Target, a DUF2795 domain-containing protein from Actinoplanes: MATTAALPELVDELYGGQERIDRNEIYRRAVAAELPSDDMAVLDRLPEGEYAEDELNEAIAQIAEPGASPLSVAEEPTD

Starting antibody Fv, numbered sequentially along each chain: VH: EVQLVQSGAEVKKPGSSVKVSCKASGYTVNKLFIHWVRQAPGQGLEWIGYIFIKNGMKKYAQKFQGRVTLTSDKSTSTAYMELSSLRSEDTAVYYCARDNVTTGSLDVWGQGTTVTVSS VL: DIQMTQSPSSLSASVGDRVTITCRASEHIRNELSWYQQKPGKVPKLLIYNADSLEEGVPSRFSGSGSGTDFTLTISSLQPEDVATYYCQHTNNSPFTFGQGTRLEIK

Structure prediction before any mutation:
């Protein structure tokens, strides 16, 4: 994978042949994909462990919740 | 281009520790993952672990867990491998190698550091 | 951990022969496999990455194929300088284990 523009696309590619992937390998592949710094900051906060795809997506959403989720706060999207 | 230069040969006694350095030049630390691989005399290649120099993120093969410590110095682009509680079976050439993170392949290798463990 | 098994463990061949070395992974690794050459007294050198992609500067007589669990390194016409031990390595996830090696000699 030469480049990917977004974290969801990376997640889709990671699980093509594996059920569970270690946090460090997820991070390493994100470095290879040159993800934006905001995405890298989310992954940097990912707890140690192995993740199935649904578990990883949930963990990413939990980490992003305070600053990015419109469902957790009734506020307007930034302009 | 990227070069990896390792510290010199070591002769050690059983029970002691060895620390091998691997200095990378010609590359930035943003994608610098350094792997350590050893080769006992007449034997094949054995993967030990890797470290991301920028932030110290690391993984070890289970066989070495508890005896190996990988560290890095971002300011000098240097990786270190320390192996403790040495035994004669640890006699080997120890290589560092750069990970092409896109493919995972080891495309640049250090010259190797011979570690001899004898009484 | 994914185990990498190479076949044969050693072989002898004549200059000009087509040489085939195989590598089998114990689990599916897609195309995430590399081949290395280690000549006597030298450090390992990357030949092939992503199963079939030739590293820059490697002679075109080397090629790789396979995906999933079964992989092959081929030398189309063996040359004297190809005397070496060849290793496969998966790059799927840690630990990044190597095959046990295949020693190639000229008879």
């Amino acid at each position: 994978m030469a480049t990917t523009a977004a974290l969801p696309e990376l997640v889709d590619e990671l699980y093509g042949g594996q059920e569970r992937i270690d946090r460090n390998e997820i991070y390493r592949r994100a470095v290879a994909a040159e993800l934006p710094s905001d995405d890298m900051a989310v992954l940097d906060r990912l707890p140690e462990g192995e993740y199935a795809e649904d578990e990883l997506n949930e963990a990413i959403a939990q980490i992003a919740e305070p600053g990015a989720s419109p469902l957790s706060v009734a506020e307007e999207p930034t302009d | 281009e990227v070069q990896l230069v390792q510290s010199g040969a070591e002769v050690k006694k059983p029970g002691s520790s060895v620390k091998v350095s691997c200095k990378a030049s010609g590359y930035t630390v943003n994608k610098l993952f350094i792997h350590w691989v050893r080769q006992a005399p007449g034997q094949g290649l054995e993967w030990i672990g890797y470290i991301f120099i920028k932030n110290g993120m690391k993984k070890y093969a289970q066989k070495f867990q508890g005896r190996v410590t990988l560290t890095s110095d971002k300011s000098t682009s240097t990786a270190y491998m320390e192996l403790s509680s040495l035994r004669s079976e640890d006699t080997a050439v120890y290589y560092c190698a750069r990970d092409n993170v896109t493919t995972g392949s080891l495309d640049v290798w250090g010259q190797g550091t011979t570690v001899t463990v004898s009484s | 951990d994914i185990q990498m098994t190479q076949s044969p463990s050693s072989l002898s061949a004549s200059v000009g022969d087509r040489v085939t070395i195989t590598c089998r992974a114990s689990e599916h690794i897609r195309n995430e496999l590399s081949w290395y050459q280690q000549k006597p007294g030298k450090v390992p050198k990357l030949l092939i990455y992503n199963a079939d992609s030739l590293e820059e500067g490697v002679p075109s007589r080397f090629s790789g194929s396979g995906s999933g669990t079964d992989f092959t390194l081929t030398i189309s016409s063996l040359q004297p300088e190809d005397v070496a031990t060849y290793y496969c390595q998966h790059t799927n996830n840690s630990p990044f284990t190597f095959g046990q090696g295949t020693r190639l000699e000229i008879k």

All structures and effects on binding described here were computed predictions, and none was measured.

## Design 1: heavy F33R and F52Y

Heavy Phe33 lay against target Arg28 and Val31, and heavy Phe52 against target Tyr27 and Val31. With F33R and F52Y made together, the predicted outcome for binding was a large decline. The variant could not be placed reliably on the target. An arginine facing Arg28 may have been repelled, but neither mutation was tested alone. The starting design remained the baseline.

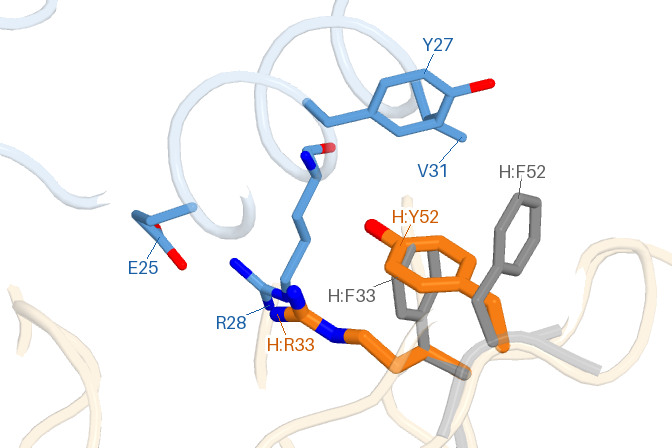
Heavy F33R and F52Y overlaid on the baseline pose, with old side chains gray, new ones orange, and target Glu25, Tyr27, Arg28 and Val31 blue. Here and below, any dashes link polar atoms that lie close in one sampled model; the text counts only contacts that most of the models share.

## Design 2: heavy M57T and light F96Q

Heavy Met57 rested on target Asn24 and Tyr27, and light Phe96 on target Arg28. Of the baseline and this double mutant, the better predicted binder was the baseline, by far. No dependable binding pose emerged. Both mutations put smaller, more polar side chains in place of hydrophobic ones, so lost packing at either site could have been responsible.

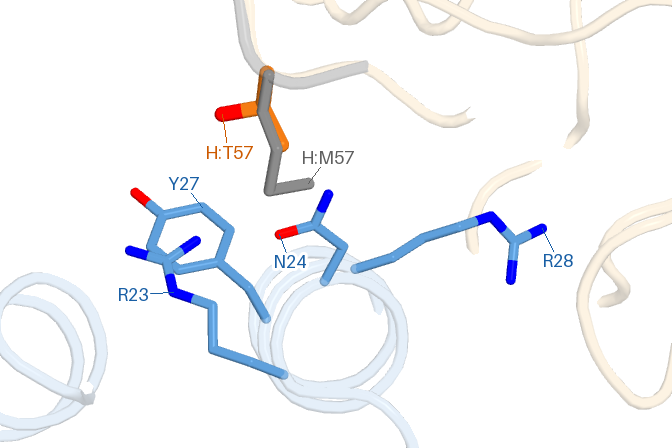
Heavy M57T overlaid on the baseline pose, beside target Arg23, Asn24, Tyr27 and Arg28.

## Design 3: heavy V101Q

Heavy Val101, in CDR-H3, sat against target Ala32. The V101Q variant lost much of its predicted affinity, and its position on the target was uncertain. Alanine offers only a small nonpolar surface, which probably suited compact valine better than the longer, polar glutamine.

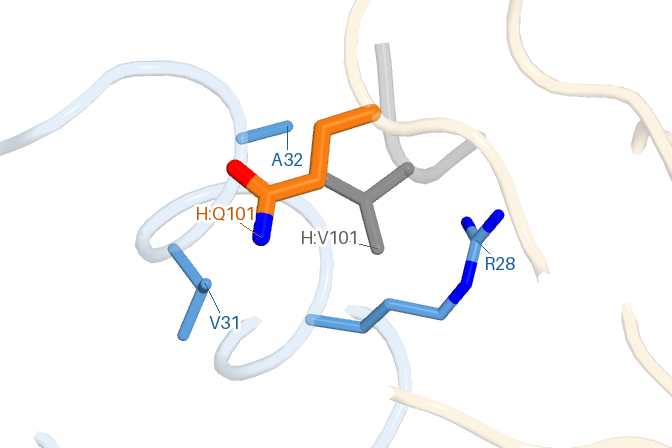
Heavy V101Q overlaid on the baseline pose, near target Arg28, Val31 and Ala32.

## Design 4: heavy N55F

Heavy N55F replaced an asparagine that only grazed target Tyr27. Predicted affinity for the target: sharply worsened. The modelled complex was too uncertain to assign new contacts. The slight original contact did not explain such a loss, though CDR-H2 may have needed a small polar residue here to hold its shape.

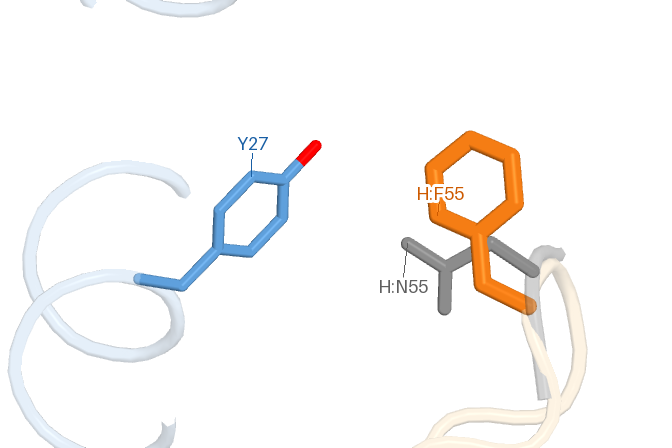
Heavy N55F with target Tyr27.

## Design 5: heavy G104Y

Heavy Gly104 made marginal contact with target Arg28. Introducing G104Y left predicted affinity essentially unchanged. The tyrosine settled against target Arg29 and Ala32, but the cost of fitting a large ring may have offset the added packing. The mutation was not kept.

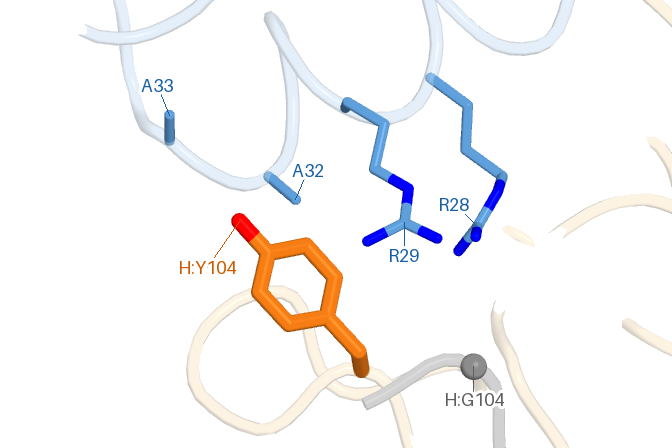
Heavy G104Y with target Arg28, Arg29, Ala32 and Ala33.

## Design 6: heavy N55L

Heavy Asn55, at the fringe of target Tyr27, became leucine. N55L: a worse predicted binder. Leucine packed against Tyr27, and light Arg30 no longer sat near the like charge of target Arg29. Both changes looked favorable, so the contacts did not explain the decline. Together with N55F, it suggested that this position preferred asparagine's polarity or backbone geometry to hydrophobic bulk.

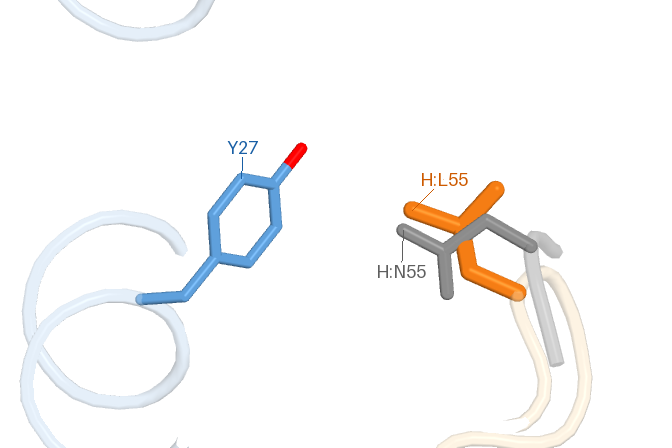
Heavy N55L with target Tyr27.

## Design 7: light N92F and F96Y

In CDR-L3, light Asn92 made a backbone hydrogen bond to target Arg29, and light Phe96 leaned on target Arg28. With N92F and F96Y made together, the predicted outcome for binding was an improvement.

Light Phe92 kept the backbone bond and covered target Gly17 and Gln18. Light Tyr96 still touched Arg28, and now packed against and hydrogen-bonded to target Glu25. That glutamate also gained hydrogen bonds from heavy Tyr50 and the backbone of light Ser94. Both a ring over the target loop and a hydroxyl for the carboxylate plausibly helped, but their shares could not be separated. This design became the baseline.

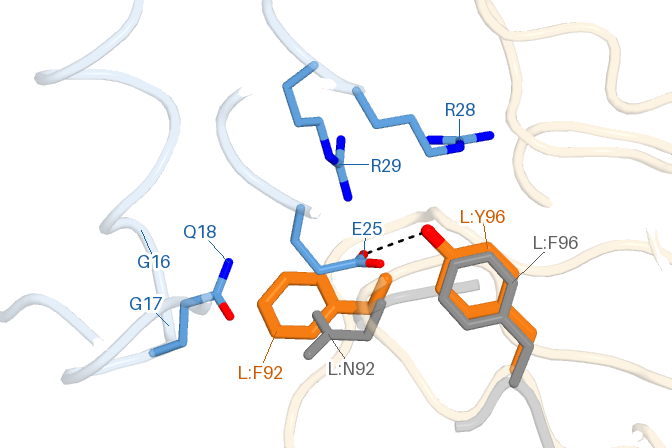
Light N92F and F96Y with target Gly16, Gly17, Gln18, Glu25, Arg28 and Arg29.

## Design 8: heavy K59N

Heavy Lys59 lay along target Asp22 and Asn24, forming a salt bridge with Asp22. Of the baseline and the K59N variant, the better predicted binder was the variant. Asparagine gave up the salt bridge and hydrogen-bonded to target Asp22, Asn24 and Glu25. Its short amide, able both to donate and to accept hydrogen bonds, probably matched this polar cluster better than a flexible lysine. K59N joined the baseline.

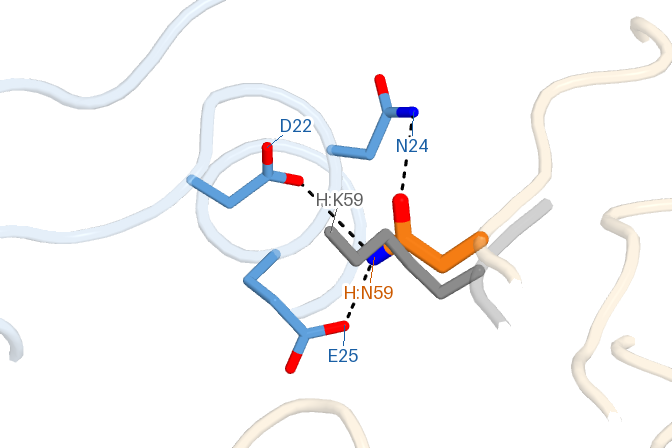
Heavy K59N with target Asp22, Asn24 and Glu25.

## Design 9: heavy K58S and T102K

Heavy Lys58 bonded to target Asn24 through its backbone, and heavy Thr102 just brushed target Ala32. The double mutant roughly kept its predicted affinity. Heavy Ser58 preserved the backbone bond, while heavy Lys102 hydrogen-bonded to the Ala32 backbone and formed a salt bridge with target Glu34. These gains may only have repaid the cost of ordering the lysine and stripping its water. Neither mutation was carried forward.

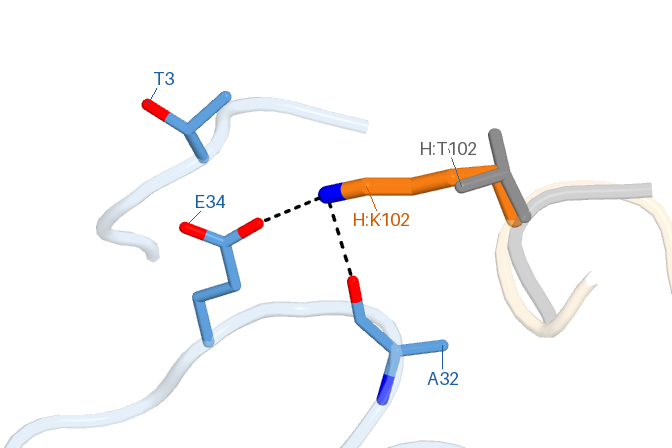
Heavy T102K with target Thr3, Ala32 and Glu34.

## Design 10: light Y96I

Light Y96I replaced the tyrosine that lay against target Glu25 and hydrogen-bonded to it. Predicted affinity for the target: greatly worsened. Isoleucine made no consistent target contact, and the backbone bond from light Ser94 to Glu25 also disappeared. The tyrosine's reach and hydroxyl therefore seemed to support its neighbor's contact as well as its own.

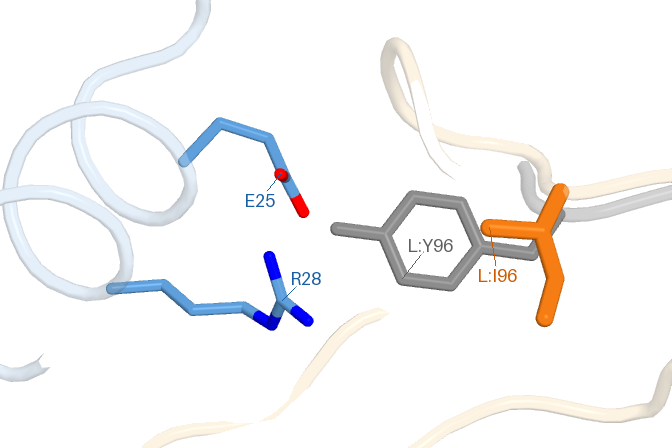
Light Y96I with target Glu25 and Arg28.

## Design 11: heavy G104A and light S53N

Heavy Gly104 skimmed target Arg28, while light Ser53 had no lasting contact with the target. Introducing both mutations left predicted affinity about the same. Heavy Ala104 stayed marginal, and light Asn53 stayed off the interface. Heavy Asn59 lost its hydrogen bond to target Asn24, apparently at little cost. The baseline stood.

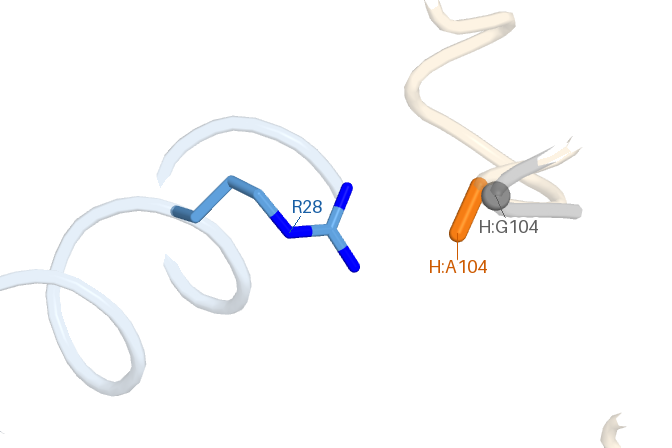
Heavy G104A with target Arg28.

## Design 12: heavy K58S

Heavy Lys58, whose backbone hydrogen-bonded to target Asn24, was now mutated alone. K58S: no appreciable change in predicted binding. Serine made the same bond, as expected of a contact that did not use the side chain. The baseline kept lysine.

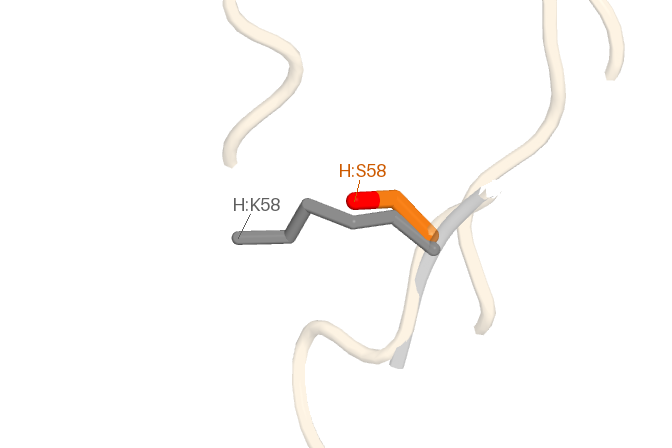
Heavy K58S, with no target residue near enough to be drawn.

## Design 13: heavy N100V and light Y96L

Heavy Asn100 scarcely reached target Arg28, while light Tyr96 packed against and hydrogen-bonded to target Glu25. With both replaced, the predicted outcome for binding was a steep decline. Heavy Val100 had no stable contact, and light Leu96 only grazed Glu25. The hydrogen bonds from light Asn93 to target Gln18 and from the light Ser94 backbone to Glu25 were lost. The resemblance to Y96I pointed to the missing tyrosine, though N100V may have contributed.

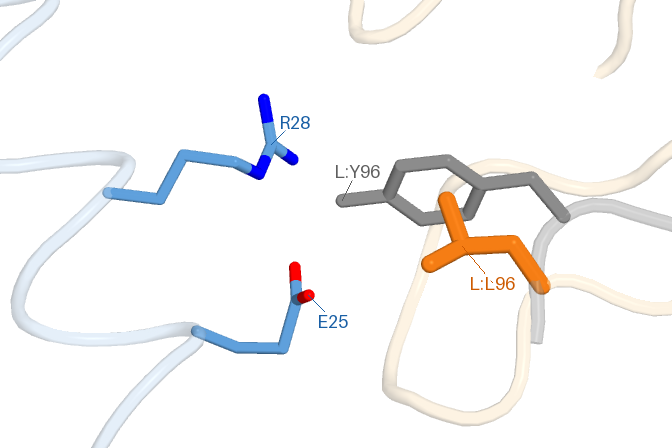
Light Y96L with target Glu25 and Arg28.

## Design 14: heavy G104A

Heavy Gly104, in slight contact with target Arg28, was changed to alanine on its own. Of the baseline and this variant, neither was clearly the better predicted binder. Alanine remained peripheral, although heavy Val101 gained a backbone hydrogen bond to Arg28 and packing against target Val31. As with G104Y, extra contacts brought no evident benefit, suggesting a tolerant position. Glycine was retained.

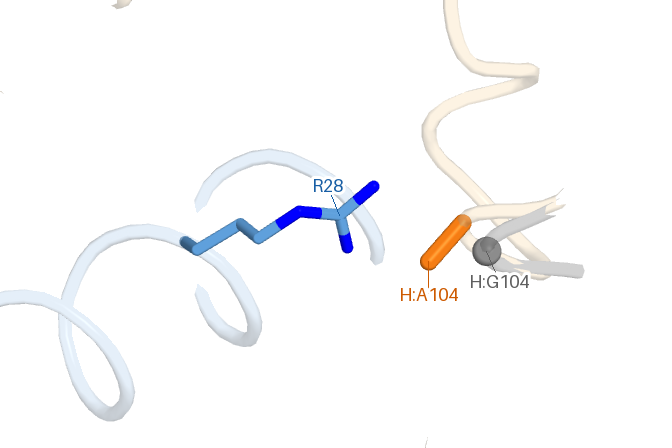
Heavy G104A beside target Arg28.

## Design 15: heavy F52Y and light E32F

Heavy Phe52 contacted target Tyr27 and Val31, and light Glu32 formed a salt bridge with target Arg29. The double mutant lost predicted affinity. Heavy Tyr52 kept the same packing partners, whereas light Phe32 hardly met Arg29. The broken salt bridge was the likelier cause, but neither mutation was isolated. Both were dropped.

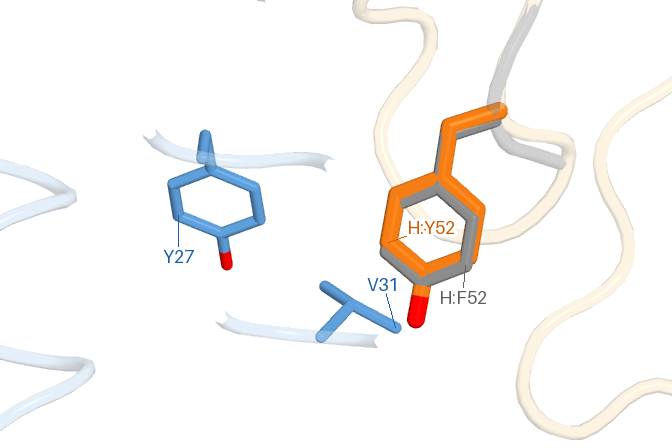
Heavy F52Y with target Tyr27 and Val31.

## Final design

Design 8, carrying light N92F, light F96Y and heavy K59N, was the best overall. It was predicted to bind far better than the start, with moderate confidence in its modelled interface.

Final sequence: VH: EVQLVQSGAEVKKPGSSVKVSCKASGYTVNKLFIHWVRQAPGQGLEWIGYIFIKNGMKNYAQKFQGRVTLTSDKSTSTAYMELSSLRSEDTAVYYCARDNVTTGSLDVWGQGTTVTVSS VL: DIQMTQSPSSLSASVGDRVTITCRASEHIRNELSWYQQKPGKVPKLLIYNADSLEEGVPSRFSGSGSGTDFTLTISSLQPEDVATYYCQHTFNSPYTFGQGTRLEIK

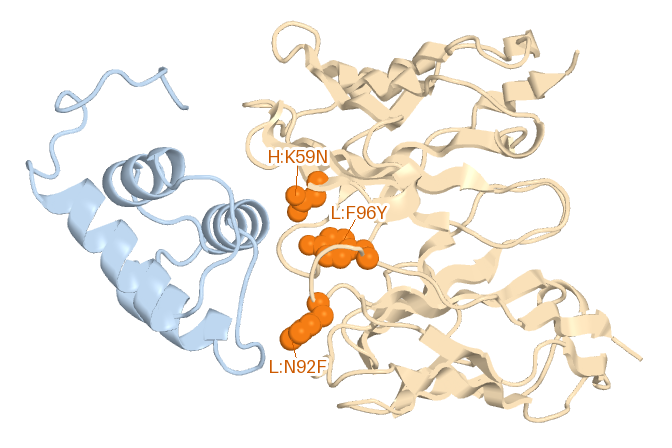
The final complex, with the target pale blue, the binder pale orange, and the side chains of light N92F, light F96Y and heavy K59N as orange spheres.

## What the target wanted

The predictions favored hydrogen-bonding partners around target Asp22, Asn24 and Glu25: asparagine at heavy 59, and tyrosines at light 96 and heavy 50. The best design paired these with hydrophobic packing, placing heavy Phe33, Phe52, Met57 and Val101 along the target helix from Asn24 to Ala32, and light Phe92 over target Gly17 and Gln18. It also kept opposite charges together, with heavy Asp99, light Glu32 and heavy Lys31 facing target Arg28, Arg29 and Glu34, respectively.

The predictions disfavored aliphatic residues at light 96, hydrophobic bulk at heavy 55 and glutamine at heavy 101. Paired mutations suggested, less directly, keeping the hydrophobic contacts nonpolar and light 32 acidic. Heavy 58, 102 and 104 tolerated the substitutions tried, but added contacts at this periphery did not improve predicted binding.